The target is a carrier domain-containing protein from Microbacteriaceae.

Target sequence: MEKDALLELVAEILEVEEASATETLEAQGWDSLANLAFIAEIDERLGVQIDADELAKAVTVDDLQALITAQS

Starting nanobody, numbered sequentially along the chain: EVQLVESGGRLVRTGGSLRLSCAASGSISRIKLIGWFRQAPGKEREVVALISGKNGTTWHADFVKGRFTISRDNAKNTVYLQMNSLKPEDTAVYYCAAILGSTPHAYWGQGTQVTVSS

Predicted structure:
Amino acid sequence: MEKDALLELVAEILEVEEASATETLEAQGWDSLANLAFIAEIDERLGVQIDADELAKAVTVDDLQALITAQS
Amino acid sequence: EVQLVESGGRLVRTGGSLRLSCAASGSISRIKLIGWFRQAPGKEREVVALISGKNGTTWHADFVKGRFTISRDNAKNTVYLQMNSLKPEDTAVYYCAAILGSTPHAYWGQGTQVTVSS
């Protein structure tokens, strides 16, 4: 998934206008429910199954992008 | 707009088995993800197993792999958690939860108590 498209998805999940690629997910309001929404959206959009234990370790949008690539 | 009702929690011995049921009603076609969570006293709620609403893909937490299996009966709109080789550490209130759409709003059931005795 391209980074711009991922940032749009993150903003949608966070219910904000723009997500930051440089701030941590947690600093932007990301929590365990956001993780579940992310898993659901990536499965629906890409057919990729994100491991919830690995997702819990993600800190930034770059980490989310790496997870999608690694679990594709 | 979705209602979830858990059942099947009870007292079982260590090494025993139990199947939990989660009956879903309402706008069930909108469910993107549904699964089982648990909360032991004084601990945070933790994800146990998930199943996608569209693709049926399952995921299980490492602490339950090989012991618990999530499954779904689409005809009954019911999600199950088969729990085998139960340990005292599995004692918790088990909740069914569903995510609809992309927003992080979960619909929760009331919970069902599972108690595993030594």

All structures and changes in binding here are predictions, not measurements.

The double mutant L33V/N55D behaves in prediction as a poorer binder than the starting design. Before the change, binder Leu33 rests against target Leu36 and Ile39, and binder Asn55 hydrogen-bonds to target Asp43. The mutant cannot be placed reliably on the target, and the effects of its substitutions cannot be separated here. The starting design remains the current lead.

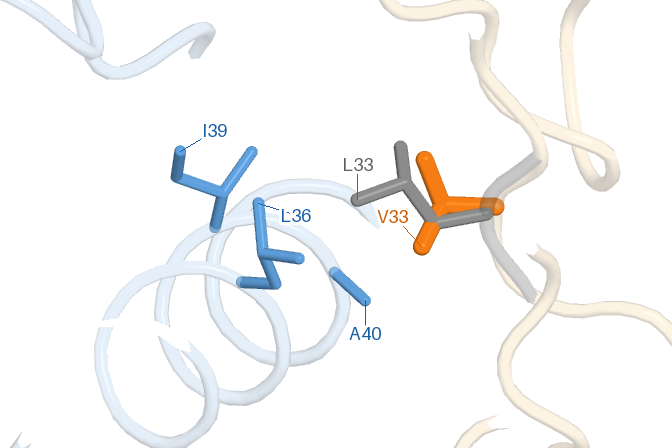
L33V laid onto the earlier design's pose, with the old side chain gray, the new one orange, and target Leu36, Ile39 and Ala40 blue. Throughout, dashed lines are the polar contacts of just the one model drawn; the text follows the consensus of the predictions, so the two can differ.

The predicted affinity of the S102V mutant, set against the current lead, comes out ahead. In CDR3, Ser102 hydrogen-bonds to target Glu12 and makes a backbone hydrogen bond with Glu41. Valine gives up these bonds but stays against the glutamates and reaches target Ile13, which suggests that nonpolar packing is worth more here. Binder Leu33 also gains target Ala40, while binder Asn55 adds packing and a hydrogen bond to the backbone at target Asp43. S102V is carried forward.

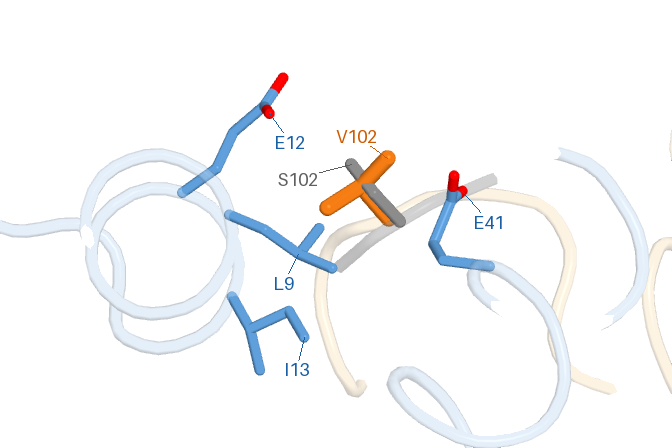
S102V beside target Leu9, Glu12, Ile13 and Glu41.

Consider P104L, which is predicted to worsen binding greatly. Pro104 in CDR3 sits against target Ile13 and Leu33, whereas the leucine mutant has no dependable bound model. Leucine is also nonpolar, so the loss may lie in proline's compact shape or its restraint of the loop. Proline stays.

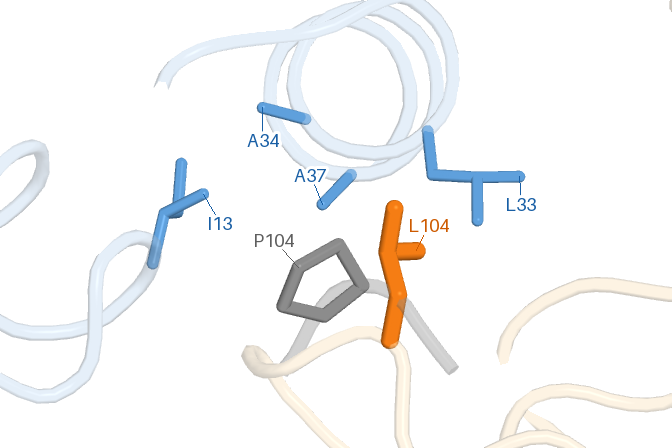
P104L with target Ile13, Leu33, Ala34 and Ala37.

With N55D alone, the nanobody is expected to bind far less tightly than the current lead. Asn55 in CDR2 hydrogen-bonds to the side chain and backbone of target Asp43. The mutant's placement is uncertain, but a likely cause is that aspartate lacks the amide donor and brings a negative charge up to another. The substitution is dropped.

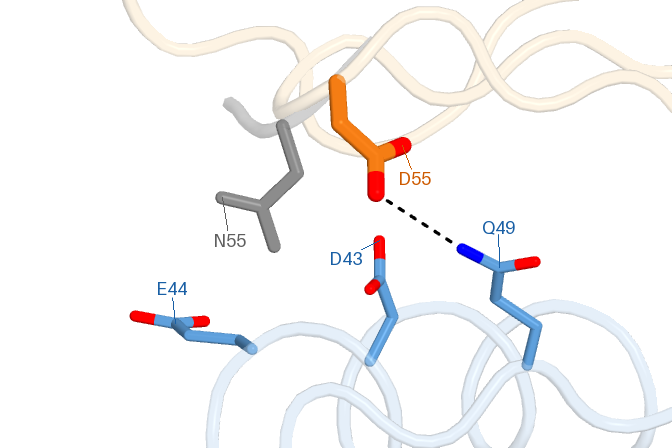
N55D near target Asp43, Glu44 and Gln49.

Mutant L33F is modelled as a severely compromised binder. In the current lead, Leu33 of CDR1 fits against Leu36 and Ala40 on a target helix. No convincing complex emerges with phenylalanine, perhaps because its rigid ring needs more room than this spot offers. Leucine is retained.

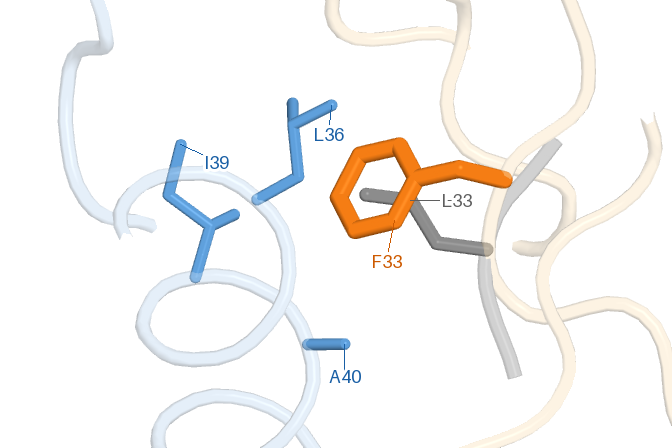
L33F facing target Leu36, Ile39 and Ala40.

The computed affinity of L33V on its own comes out behind that of the current lead. Valine still touches target Leu36 and Ala40, but binder Asn55 loses its bond to the backbone of target Asp43, and binder Trp59 loses target Asp51. The shorter side chain may shift how the nanobody sits. Leucine, apparently a better fit than either valine or phenylalanine, is kept.

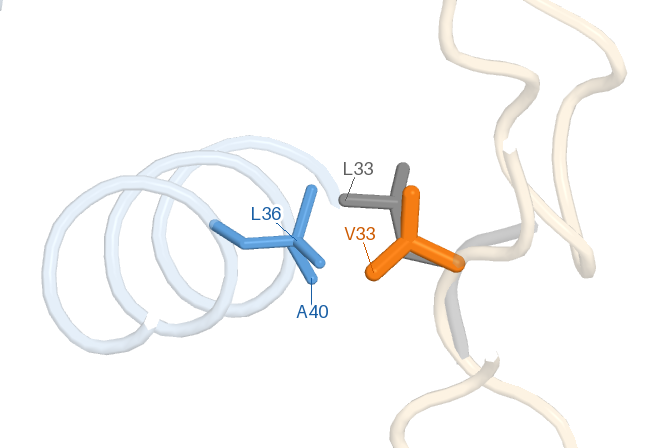
L33V alongside target Leu36 and Ala40.

Take P104Y, which tends to worsen binding in prediction. Tyrosine keeps proline's contact with target Ile13 but trades target Leu33 for Ala37, and binder Val102 comes away from Ile13. The large ring seems to be accommodated at the expense of neighbouring CDR3 packing. The current lead is unchanged.

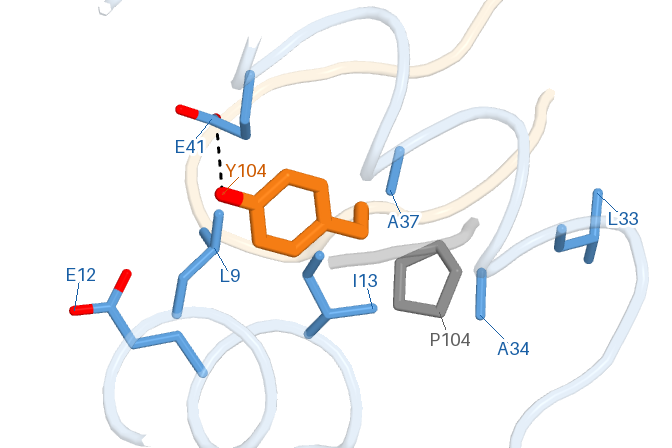
P104Y among target residues including Ile13, Leu33, Ala34 and Ala37.

With P104I, binding is expected to be much weaker. Proline's fit against target Ile13 and Leu33 gives way to a complex too uncertain to interpret. Since leucine, tyrosine and isoleucine all fall short, the position probably depends on proline's geometry more than on hydrophobic bulk. Binder Pro104 is retained.

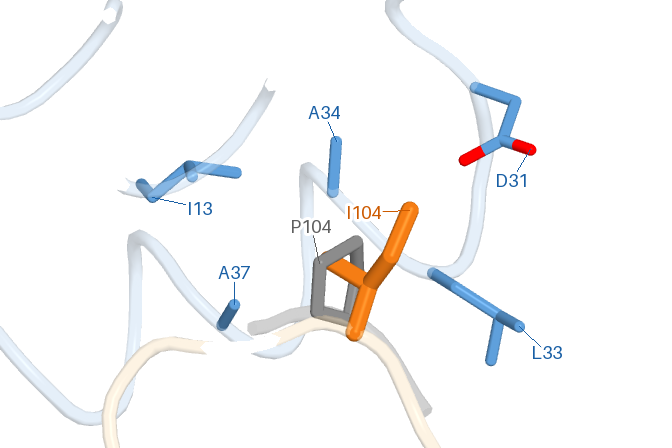
P104I with target Ile13, Asp31, Leu33, Ala34 and Ala37.

The double mutant K32Y/L50Y behaves as a far poorer binder in prediction. It replaces CDR1 Lys32, which forms salt bridges with target Glu41 and Glu44, and CDR2 Leu50, which leans on target Leu36. No trustworthy binding arrangement results. Lost charge, added bulk or both could be responsible, and neither substitution is kept.

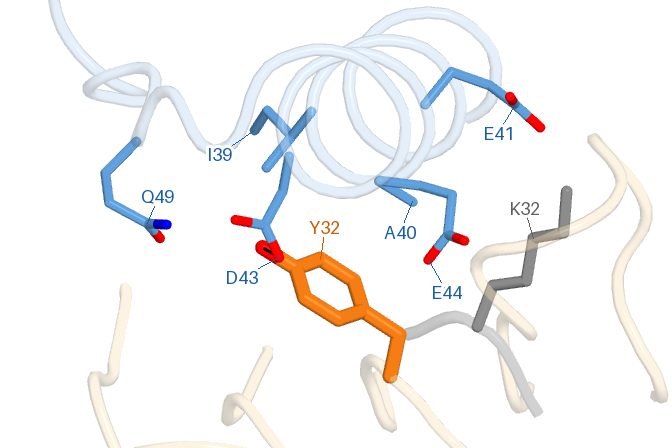
K32Y near target residues including Ala40, Glu41 and Glu44.

Set against the current lead, the predicted affinity of S52R falls far behind. Ser52 in CDR2 hydrogen-bonds to target Asp43. Arginine could in principle pair with that acid, yet the mutant finds no well-defined position on the target. The site may be too confined for a long, charged side chain, and the substitution is set aside.

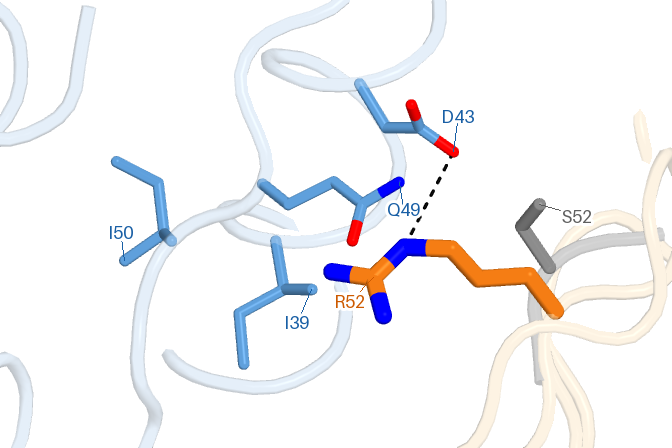
S52R beside target Ile39, Asp43, Gln49 and Ile50.

Consider W59G, which is computed to weaken binding sharply. Trp59 in CDR2 lies across target Asp51, Ala52 and Asp53, and with glycine the binding mode is unresolved. Removing the ring presumably takes away a broad packing surface and may also loosen the backbone. Tryptophan stays.

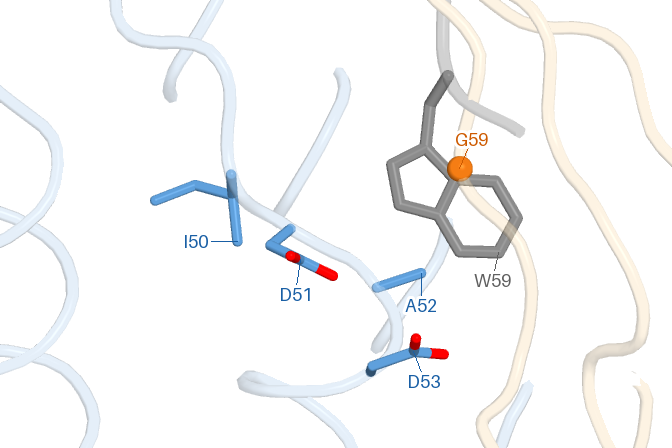
W59G with target Ile50, Asp51, Ala52 and Asp53.

With L50G, the nanobody is expected to bind less tightly. Binder Leu50 touches target Leu36, while glycine makes no lasting contact. Binder Trp59 gains target Leu36 and Ile39 but leaves Asp51, binder Ala106 picks up target Leu33, and binder Asn55 loses its bond to the backbone of target Asp43. This looks like an interface settling around a gap without making up for it. Leucine is kept.

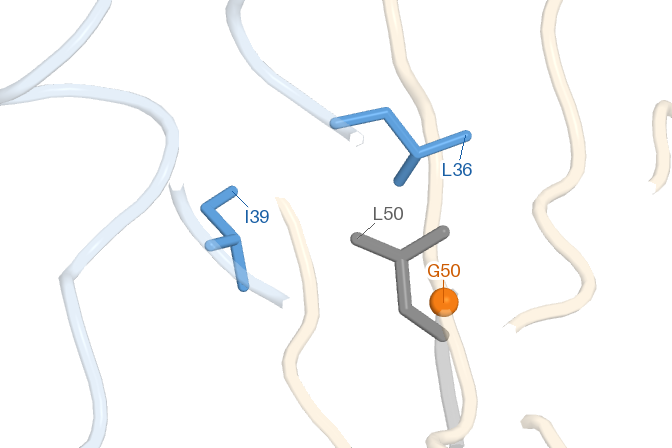
L50G opposite target Leu36 and Ile39.

Mutant K32T is predicted to be a heavily compromised binder. Threonine is short and neutral, so it cannot reproduce the salt bridges from binder Lys32 to target Glu41 and Glu44. The mutant yields no reliable complex, but the result suggests that this charge pairing is an important anchor. Lysine remains.

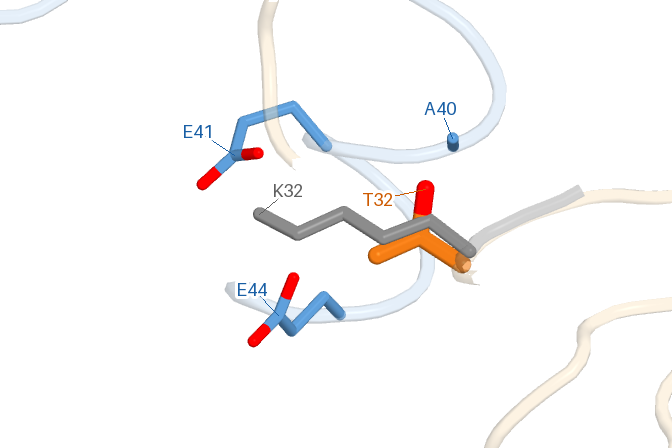
K32T near target Ala40, Glu41 and Glu44.

The modelled affinity of W59M comes out below that of the current lead. Methionine touches target Ile39 in place of the Asp51, Ala52 and Asp53 covered by tryptophan. The penalty is milder than with glycine, as if a flexible nonpolar chain partly stands in for the broad ring. The substitution is not adopted.

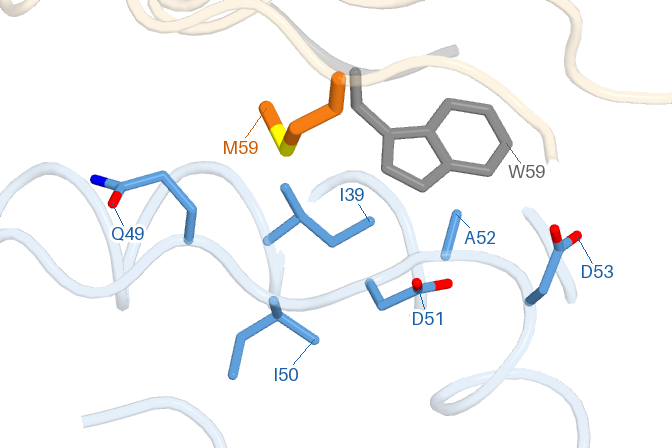
W59M among target residues including Ile39, Asp51, Ala52 and Asp53.

Take N55R, which tends to improve predicted binding. Where asparagine hydrogen-bonds to target Asp43, arginine forms a salt bridge, and it extends to target Gly47, touching that loop residue and hydrogen-bonding to its backbone. Binder Thr58 also gains a backbone hydrogen bond with target Gln49. Together with the loss seen for aspartate, this points to a preference for positive charge here. N55R joins S102V in the current lead.

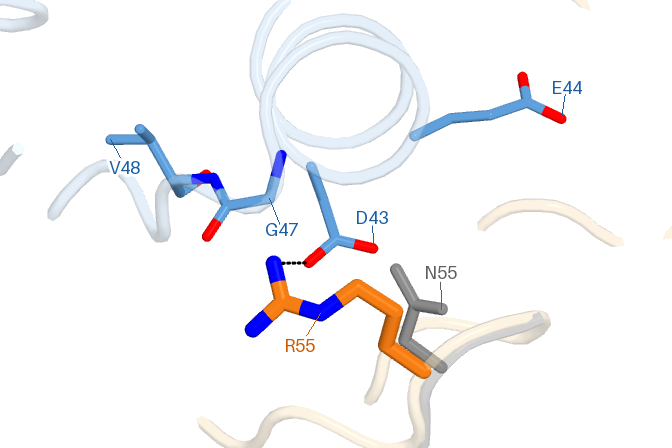
N55R with target Asp43, Glu44, Gly47 and Val48.

With S52I and T103S together, the nanobody is expected to bind more tightly. Binder Ile52 exchanges serine's hydrogen bond to target Asp43 for packing against Ile39 and Asp43. In CDR3, Thr103 rests on target Glu15, which serine only grazes, and binder Arg55 loses its packing against target Asp43 while keeping the salt bridge. Isoleucine, shorter than arginine and uncharged, may suit the space beside target Ile39, but neither substitution is tested alone, so the gain belongs to the pair. Both are carried forward.

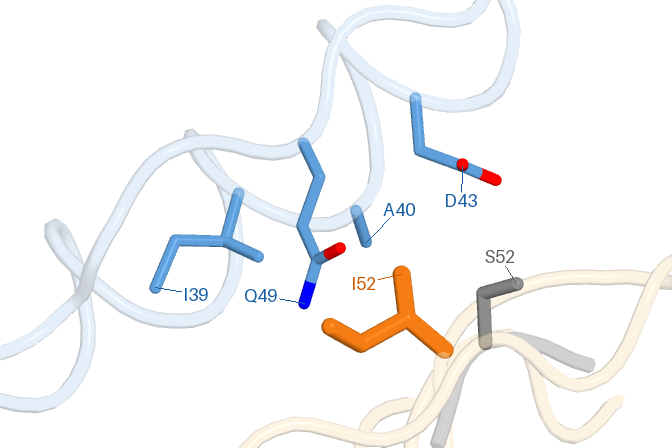
S52I beside target Ile39, Ala40, Asp43 and Gln49.

Mutant K32N behaves in prediction as a weaker binder than the current lead. The salt bridges from binder Lys32 to target Glu41 and Glu44 disappear, and asparagine merely brushes those residues and Ala40. As with threonine, a polar side chain seems insufficient without lysine's reach and charge. Lysine is retained.

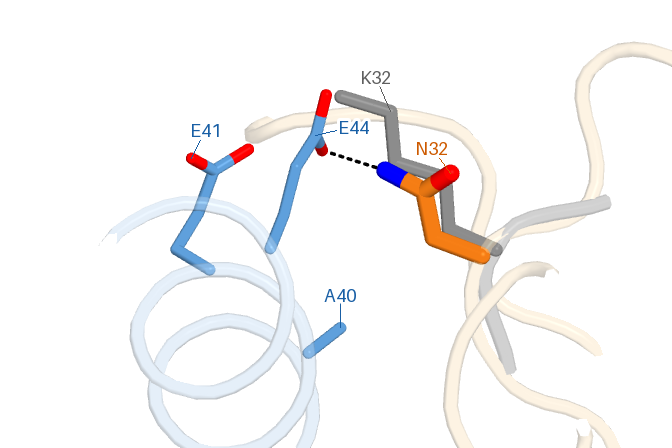
K32N facing target Ala40, Glu41 and Glu44.

The best design of the series carries S52I, N55R, S102V and T103S. It is predicted to bind far better than the starting design, and its interface is modelled with confidence.

Final sequence: EVQLVESGGRLVRTGGSLRLSCAASGSISRIKLIGWFRQAPGKEREVVALIIGKRGTTWHADFVKGRFTISRDNAKNTVYLQMNSLKPEDTAVYYCAAILGVSPHAYWGQGTQVTVSS

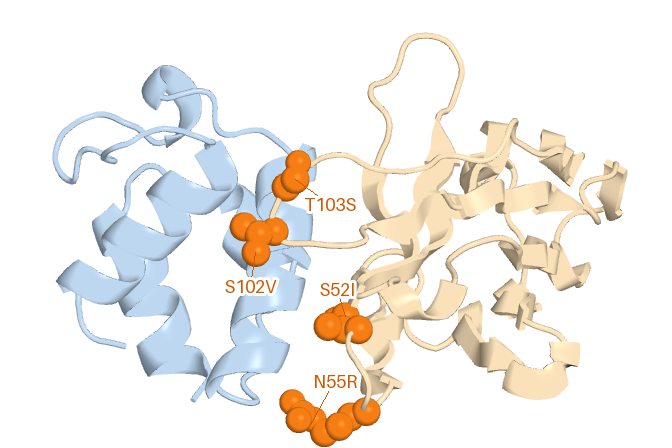
The whole final complex, with the target pale blue, the binder pale orange and the side chains that differ from the start as orange spheres.

Against this target, the predictions favor closely fitted nonpolar side chains on the helical surface and positive charges toward the nearby acids. The preferred charges are binder Lys32, facing target Glu41 and Glu44, and binder Arg55, facing target Asp43. Binder Leu33 and Leu50 cover target Leu36, along with binder Phe37 and Ile99, which are not varied here. Near target Ile13, CDR3 does best with the compact Val102 and Pro104, while the broad ring of binder Trp59 suits target Asp51 through Asp53. Binder Ile52, against target Ile39, is favored in combination with Ser103.

The predictions argue against giving the binder a short neutral residue at position 32, an acid at 55 or arginine at 52, where a nearby acid is not enough to make positive charge useful. They also disfavor resizing its Leu33, trimming its Leu50 or Trp59, and replacing its Pro104 with a bulkier residue.